Residue-Level Determinants of a Designed Minibinder Interface on a Trimethylguanosine Synthase-like Protein

The target is a trimethylguanosine synthase-like protein from Aphidinae, and the sequence shown may be only one of its domains. The surface covered by the binder combines a helix, carrying Ile104, Ser105, Leu108 and Gln112, with the exposed edge of a strand running from Lys116 to Gln121. Loops around Asn64, Ile66, Lys100 to Asp103, Gly115, Phe138 and Trp140 complete it. The surface is therefore mixed: greasy patches at Ile104, Leu108, Val117 and Ile119 lie beside charged residues such as Asp103, Lys116 and Glu118.

Target sequence: MCKRVIAIDIDPEKIKLARHNAKICGVEDKIQFMVGDFFSIYRTIKADVLFMSPPWGGPGYAVNKIYSLKSMCESHFGGGFDIFKLAKTVAPNIAFHIPKNTDISECLRLAQDFGKVEIQQNIINGKLNSITAFYGNFNWSN

The binder is a 91-residue minibinder. Its first helix lies near the Ile66 and Lys100 to Ile104 region, and its fifth strand pairs with the target's edge strand through backbone hydrogen bonds at Leu84, Phe86 and Leu88. Glu31 and Arg35 on the helix, Tyr74 on the fourth strand, and Arg83 and Val85 on the fifth add side-chain contacts.

Starting design: MKRYRVVVKAYARDEDGNVKLVDEQTKEATEEEIRSFISRLEAIRRLYRDYFPDLEFVAIVARVYEEGDDAPLYVIEFGGDGRLVFELLRR

Structure prediction before any mutation:
Amino acid sequence: MCKRVIAIDIDPEKIKLARHNAKICGVEDKIQFMVGDFFSIYRTIKADVLFMSPPWGGPGYAVNKIYSLKSMCESHFGGGFDIFKLAKTVAPNIAFHIPKNTDISECLRLAQDFGKVEIQQNIINGKLNSITAFYGNFNWSN
Amino acid sequence: MKRYRVVVKAYARDEDGNVKLVDEQTKEATEEEIRSFISRLEAIRRLYRDYFPDLEFVAIVARVYEEGDDAPLYVIEFGGDGRLVFELLRR
Repeated sequence: MCKRVIAIDIDPEKIKLARHNAKICGVEDKIQFMVGDFFSIYRTIKADVLFMSPPWGGPGYAVNKIYSLKSMCESHFGGGFDIFKLAKTVAPNIAFHIPKNTDISECLRLAQDFGKVEIQQNIINGKLNSITAFYGNFNWSN
Repeated sequence: MKRYRVVVKAYARDEDGNVKLVDEQTKEATEEEIRSFISRLEAIRRLYRDYFPDLEFVAIVARVYEEGDDAPLYVIEFGGDGRLVFELLRR
């Protein structure tokens, strides 16, 4: 079974690193990498799996405070809730890269149509750096 | 600051392959304390055999309840493969 996987980020350096990491893991040819503003292009793409890392926003937030998804993409009403709503029109399975201190209840609110969310803790140099929230089915048994 | 009742259960497999409840704790916790607990789960999984050499880590399951509720608001499951899943039980 061949699944269409799209990874999108507005920052070309993040896409360059993501492509490099996918190459090391032997899956580069399974992922379509896109540099772009998600709000500008979401109508033109469809996938089985969407990986995304929207800007976290919010000048001066403290790491120890609870992060609200409303702060994501500061220029848009509803922030991370709005971008996730659009992401669901692109793919049934979404990987959402978010701050480590993101409000648990907000992560669960995004899961209402899925029933669950899987959290990957992204550890760099022995410290929790961020999390990736997976909505849908990410078990790729071929 | 909102407080939750959190029931944490730990499961392990013995040498005969039987899954057993090996610990159960009930605590009152804020969201920040729940997040701190979550951050320690990978260390628990990785170091488990150092503390319990005859057992294989299977899972930690934490049921999170709002004040006055008999059913969990959500469940956190952390498995032996390192997967962390939050299950929403109410909408």

All structures and outcomes here are computed; the verdicts rest on predicted interface quality, not on measured affinity.

1. The first mutant carries L84V, in the fifth strand. Binding after L84V is predicted to be worse than that of the best design so far, here the starting design, which is retained. Leu84 packs against Ile119 of the target and pairs with its backbone, whereas the placement of Val84 is uncertain in the model. A likely reason is that the smaller valine offers less greasy surface to Ile119.

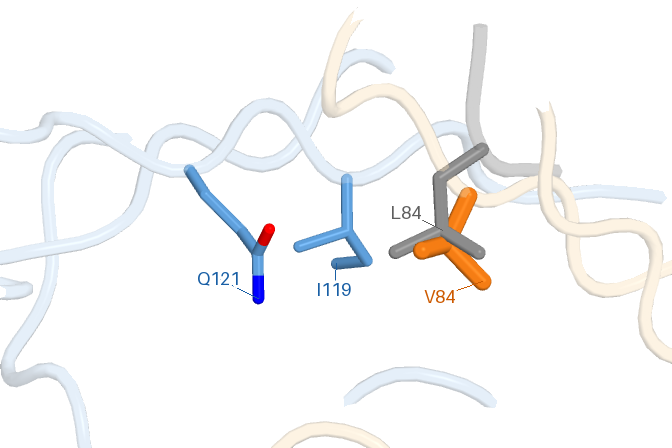
Close-up of L84V with target residues Ile119 and Gln121; the old side chain is gray, the new one orange and the target's residues blue. Dashes in these pictures mark polar contacts in a single prediction; the text goes by what most predictions agree on, which may be fewer bonds.

2. The second mutant carries F52H, in a loop. Substitution F52H; predicted standing against the best design so far: it outperforms it, and is carried forward. Neither Phe52 nor His52 makes a lasting contact with the target, so the contacts do not explain the gain.

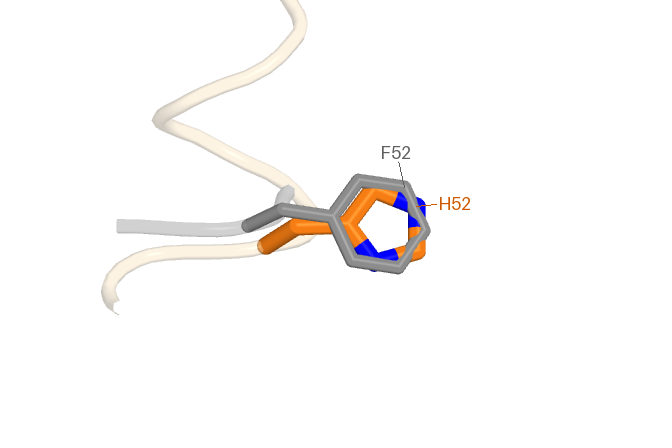
Close-up of F52H, with no target residue near enough to be drawn.

3. The third mutant carries E31R, on the first helix. Introduced into the best design so far, E31R produces a predicted loss in binding, and is not kept. Glu31 sits near the like-charged Asp103 of the target, but it also packs on Ile104 and its side chain hydrogen-bonds to that residue's backbone. Arg31 forms a salt bridge with Asp103 and gives up both contacts with Ile104, while the binder's Glu32 and Arg35 newly touch Ile66. The salt bridge seemingly does not repay what is lost at Ile104.

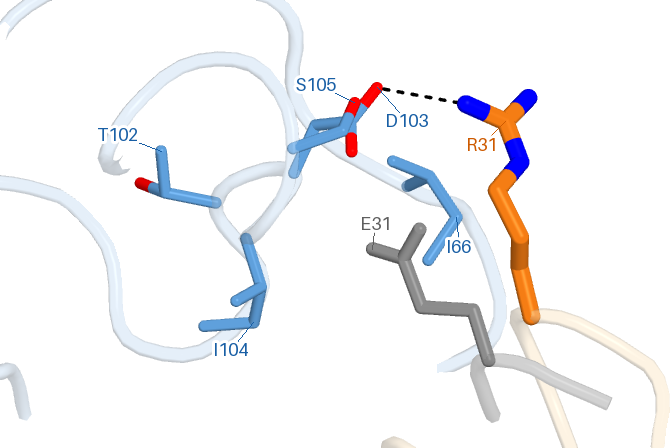
Close-up of E31R with target residues Ile66, Thr102, Asp103, Ile104 and Ser105.

4. The fourth mutant carries I34L, one helical turn further along. The computed flag on I34L is a possible no-op for affinity, and the best design so far stands. Both Ile34 and Leu34 only graze Ile104 of the target, although the binder's Leu84 now also reaches Gln121. Exchanging two greasy side chains of equal size at the margin of the interface probably alters little.

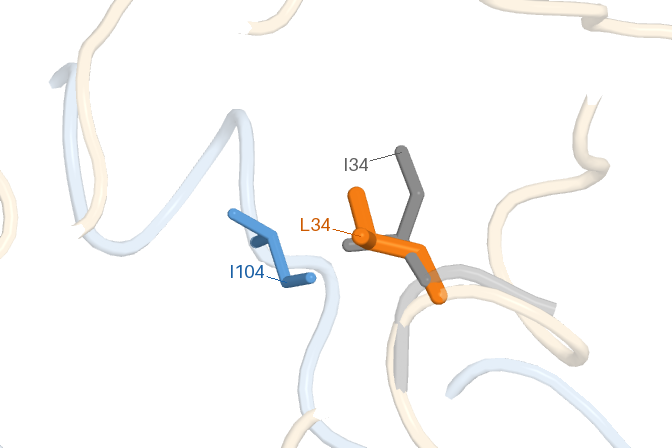
Close-up of I34L with target residue Ile104.

5. The fifth mutant carries E87Q, near the end of the fifth strand. Modelled in complex with the target, it is seemingly no different as a binder, and the substitution is not carried forward. Glu87 makes only slight contact with Gly115 and Lys116 of the target, whereas Gln87 lies more firmly against Lys116. Losing the negative charge beside a lysine may offset the better packing.

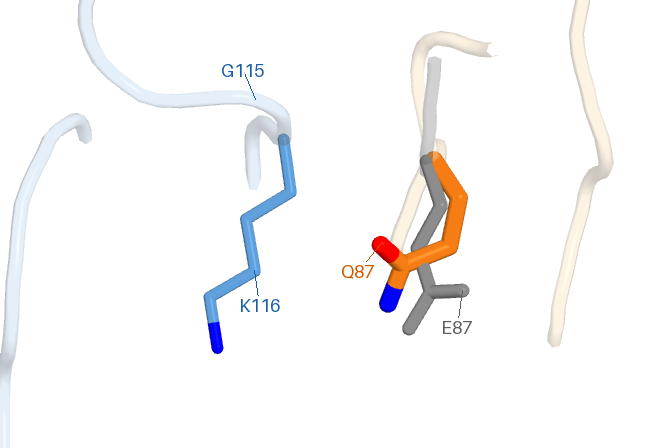
Close-up of E87Q with target residues Gly115 and Lys116.

6. The sixth mutant carries F86M and E87R, neighbours on the fifth strand. Binding after this pair is predicted to be better than that of the best design so far, and both substitutions are carried forward. Met86 keeps Phe86's contacts with Ile104, Val117 and Ile119, including the backbone pairing with Val117, and adds Leu108. Arg87 packs on Lys116 despite the like charge. Elsewhere, Ile34 packs on Ile104, the backbone of Ile38 hydrogen-bonds to Gln121, and the side chain of Arg83 reaches the backbone of Phe138. The flexible methionine may fit the greasy patch well, but the two substitutions cannot be credited separately.

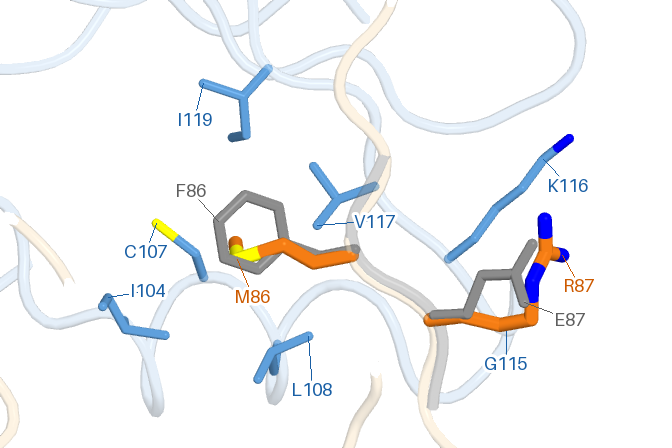
Close-up of F86M and E87R with target residues Ile104, Cys107, Leu108, Gly115, Lys116, Val117 and Ile119.

7. The seventh mutant carries V85Y and M86W. Substitutions V85Y and M86W; predicted standing against the best design so far: they underperform it by a wide margin, and neither is kept. Tyr85 still touches Lys116 and Glu118, and Trp86 retains all of Met86's contacts while adding Cys107. On the helix, however, Glu31 moves from Asp103 to Ile66 and Ile34 loses Ile104. Two large aromatic rings side by side may crowd the interface, though the contact changes alone do not account for so large a drop.

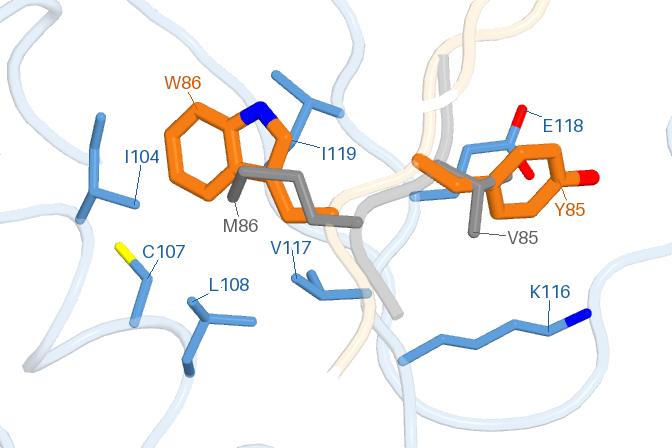
Close-up of V85Y and M86W with target residues Ile104, Cys107, Leu108, Lys116, Val117, Glu118 and Ile119.

8. The eighth mutant carries R35K and S39D, both on the first helix. Introduced into the best design so far, the pair produces a predicted loss in binding, and is dropped. Arg35 packs on Asn101 and hydrogen-bonds to the backbone of Thr102; Lys35 bonds instead to the backbone of Lys100. Ser39 only brushes Gln121, while Asp39 rests against Leu128, a poor partner for a charged group. Arg83 also loses its bond to Phe138. Which substitution does the harm cannot be told from this pair.

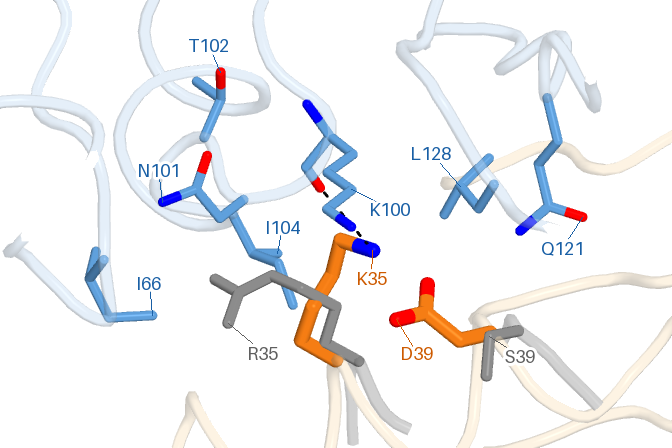
Close-up of R35K and S39D with target residues Ile66, Lys100, Asn101, Thr102, Ile104, Gln121 and Leu128.

9. The ninth mutant carries L84I, in the fifth strand, and R91Q, at the chain's end. The computed flag on the pair is a possible no-op for affinity, and the best design so far is unchanged. Ile84 keeps the packing and backbone pairing with Ile119 and adds contact with Gln121. Residue 91 grazes Gln112 in either form. Isoleucine matches leucine in size and greasiness, which may be why it is tolerated.

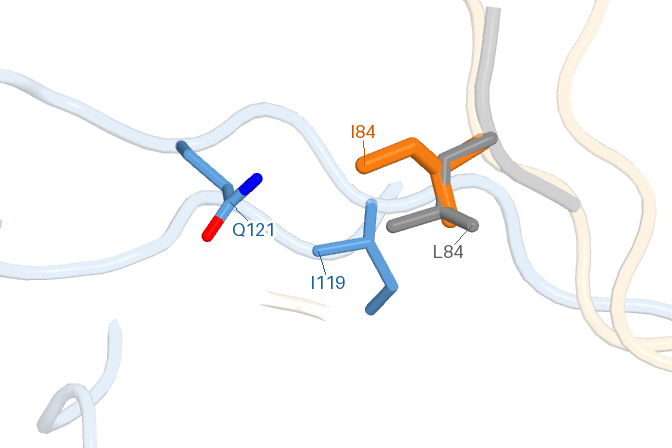
Close-up of L84I with target residues Ile119 and Gln121.

10. The tenth mutant carries L84I again, now with R87E. Modelled in complex with the target, it is seemingly a weaker binder, and neither substitution is kept. Ile84 makes the same contacts as in the ninth mutant, but Glu87 only skims Gly115 and Lys116, where Arg87 packs on Lys116. Since L84I was neutral beside R91Q, suspicion falls on R87E, though it is not tested alone. Opposite charge near Lys116 apparently does not make up for the lost packing.

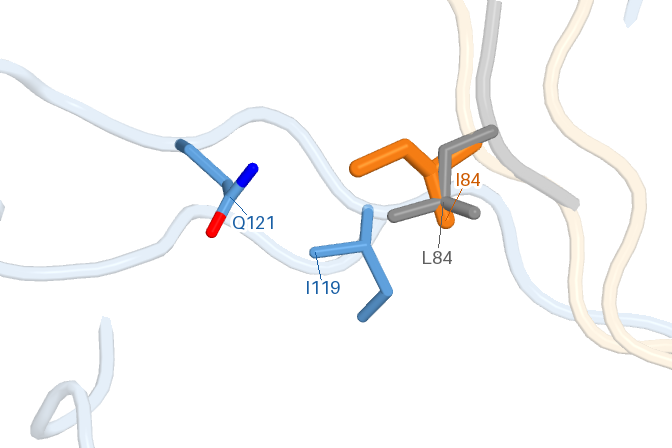
Close-up of L84I with target residues Ile119 and Gln121.

11. The eleventh mutant carries L84V, this time in the improved background. Binding after L84V is predicted to be worse than that of the best design so far, which stays in place. Val84 retains the backbone pairing with Ile119 but loses the side-chain packing. Leu88 gains contact with Gly115, while Arg35 and Arg83 lose their bonds to the backbones of Thr102 and Phe138. Valine again seems too small to cover Ile119.

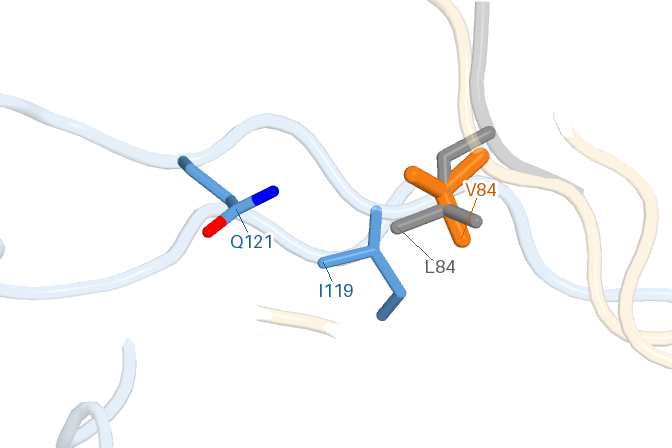
Close-up of L84V with target residues Ile119 and Gln121.

12. The twelfth mutant carries E42N, further along the first helix. Substitution E42N; predicted standing against the best design so far: it matches it, and is not carried forward. Glu42 has no lasting contact with the target, and Asn42 merely grazes Gln121. So slight a contact probably contributes little.

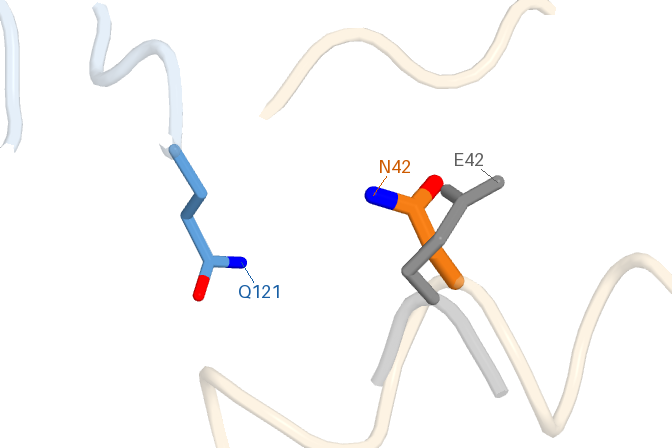
Close-up of E42N with target residue Gln121.

13. The thirteenth mutant carries E32D, on the helix, and L84H, in the strand. Introduced into the best design so far, the pair produces a large predicted loss in binding, and is rejected. Glu32 has no lasting contact beforehand, whereas Leu84 packs on and pairs with Ile119; in the mutant, neither new residue is placed with confidence. A polar histidine is probably a poor partner for Ile119, but the pair does not isolate its effect.

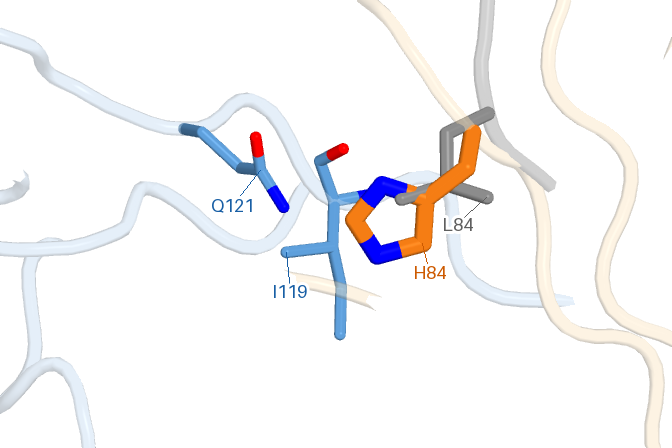
Close-up of L84H with target residues Ile119 and Gln121.

14. The fourteenth mutant carries M86L. The computed flag on M86L is a possible no-op for affinity, and Met86 remains. Leu86 keeps Val117 and Ile119, with the backbone pairing, but no longer packs on Ile104 or Leu108. Arg35 and Arg83 also lose their bonds to the backbones of Thr102 and Phe138. These losses would suggest a weaker binder, so the contacts do not explain the neutral result.

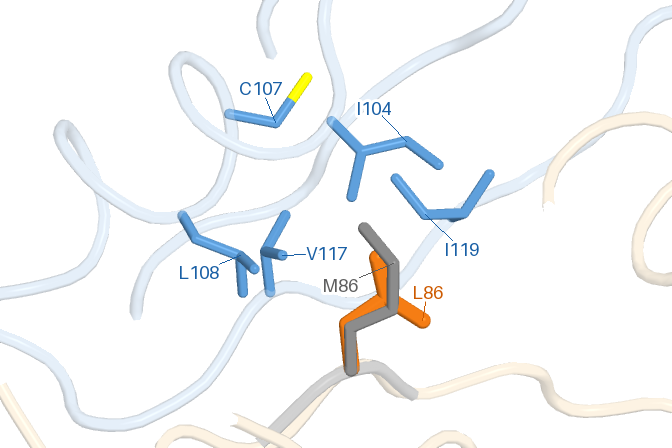
Close-up of M86L with target residues Ile104, Cys107, Leu108, Val117 and Ile119.

15. The fifteenth mutant carries E31Q and I38L, both on the first helix. Modelled in complex with the target, it is seemingly a stronger binder, and both substitutions are carried forward. Gln31 keeps Glu31's contacts with Asp103 and Ile104, adds Ile66, and hydrogen-bonds to Asp103. Leu38 preserves the backbone bond to Gln121, and Arg35 gains one to the backbone of Lys100. Removing a negative charge that faced Asp103 is a plausible cause, though the share owed to I38L is unknown.

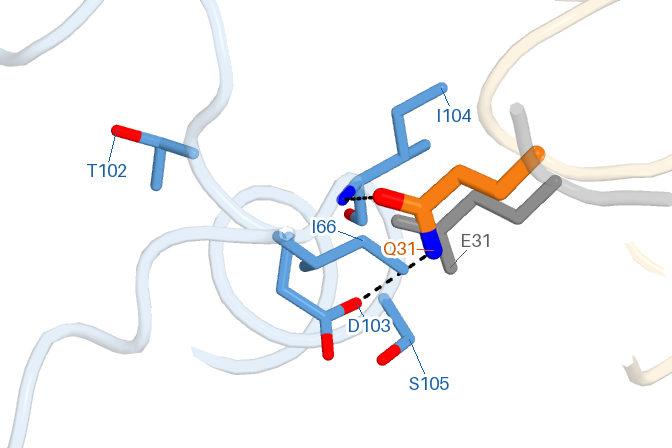
Close-up of E31Q with target residues Ile66, Thr102, Asp103, Ile104 and Ser105.

16. The sixteenth mutant carries R35K, on the helix, and D81N, in a loop. Binding after the pair is predicted to be worse than that of the best design so far, and neither is kept. Arg35 bonds to the backbones of Lys100 and Thr102 and packs on Asn101. Lys35 bonds to the backbones of Asn101 and Thr102 and packs on Ile104 instead. Residue 81 has no lasting contact in either form, and Met86 loses Leu108. Lysine's smaller charged group may serve this loop less well.

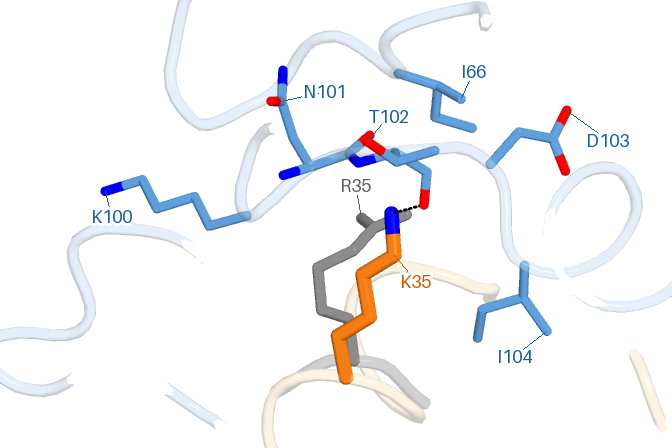
Close-up of R35K with target residues Ile66, Lys100, Asn101, Thr102, Asp103 and Ile104.

17. The seventeenth mutant carries R35K alone. Substitution R35K; predicted standing against the best design so far: it underperforms it, and Arg35 stays. The contacts shift exactly as they do for Lys35 in the sixteenth mutant. R35K is thus enough by itself to bring a predicted loss, even though lysine keeps the positive charge and two backbone bonds.

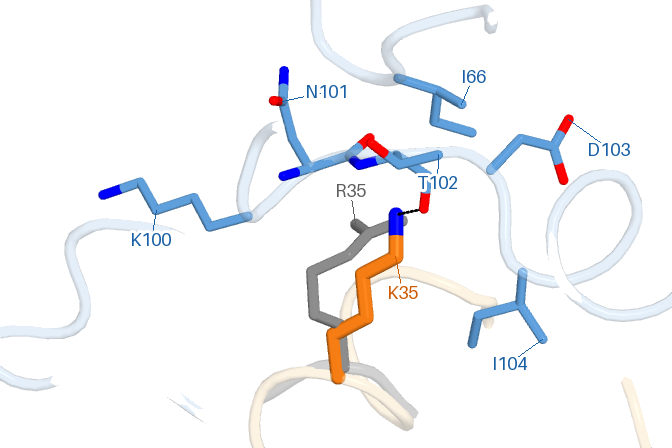
Close-up of R35K with target residues Ile66, Lys100, Asn101, Thr102, Asp103 and Ile104.

18. The eighteenth mutant carries R35K and F37M, both on the helix. Introduced into the best design so far, the pair produces a predicted loss in binding, and is not kept. Lys35 again exchanges Lys100 and the packing on Asn101 for a bond to the backbone of Asn101 and contact with Ile104. Neither Phe37 nor Met37 touches the target lastingly, so R35K may account for the loss.

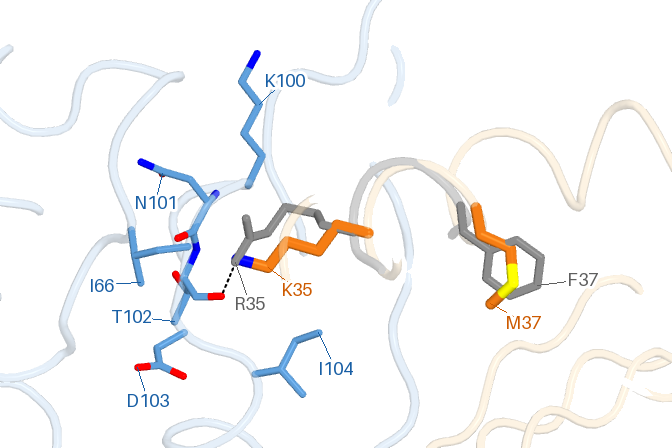
Close-up of R35K and F37M with target residues Ile66, Lys100, Asn101, Thr102, Asp103 and Ile104.

The overall best is therefore the fifteenth mutant, which differs from the starting design by E31Q, I38L, F52H, F86M and E87R and is predicted to be far better than it.

Final design: MKRYRVVVKAYARDEDGNVKLVDEQTKEATQEEIRSFLSRLEAIRRLYRDYHPDLEFVAIVARVYEEGDDAPLYVIEFGGDGRLVMRLLRR

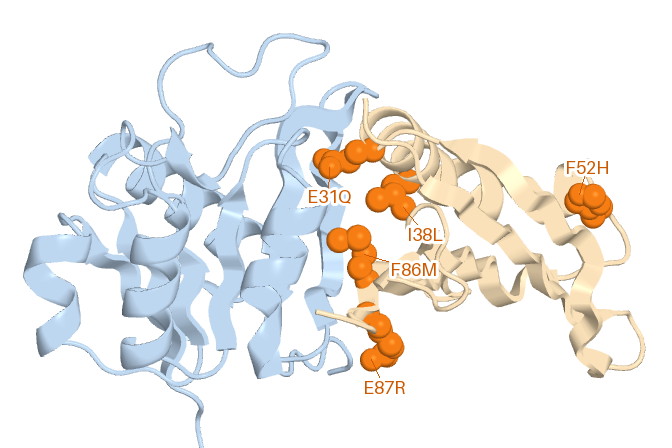
The whole final complex, target pale blue and binder pale orange, with the side chains that differ from the start as orange spheres.

Taken together, the predictions favor a binder that pairs its strand with the target's edge strand and sets a helix against the Lys100 to Ile104 region. Position 84 needs a greasy side chain large enough to cover Ile119: leucine serves, isoleucine appears tolerated, valine is worse in both backgrounds, and histidine fares very badly, though only alongside E32D. Position 86 suits a medium-sized, greasy residue, methionine or leucine, facing Val117 and Ile119; tryptophan there, with tyrosine at 85, is best avoided.

On the helix, position 35 calls for arginine, since lysine is worse alone and in every pair tried. Position 31 favors a neutral, polar glutamine that can reach both Asp103 and Ile104, with the reservation that it arrived with I38L; arginine there is unfavorable. At position 87, arginine packing on Lys116 looks preferable to glutamate, although each was tested against the other only in company. Tyr74, Arg83 and Leu88 also hold contacts, but no substitution tests them. Marginal positions such as 34 and 42 tolerate the changes tried, and the benefit of His52 remains unexplained.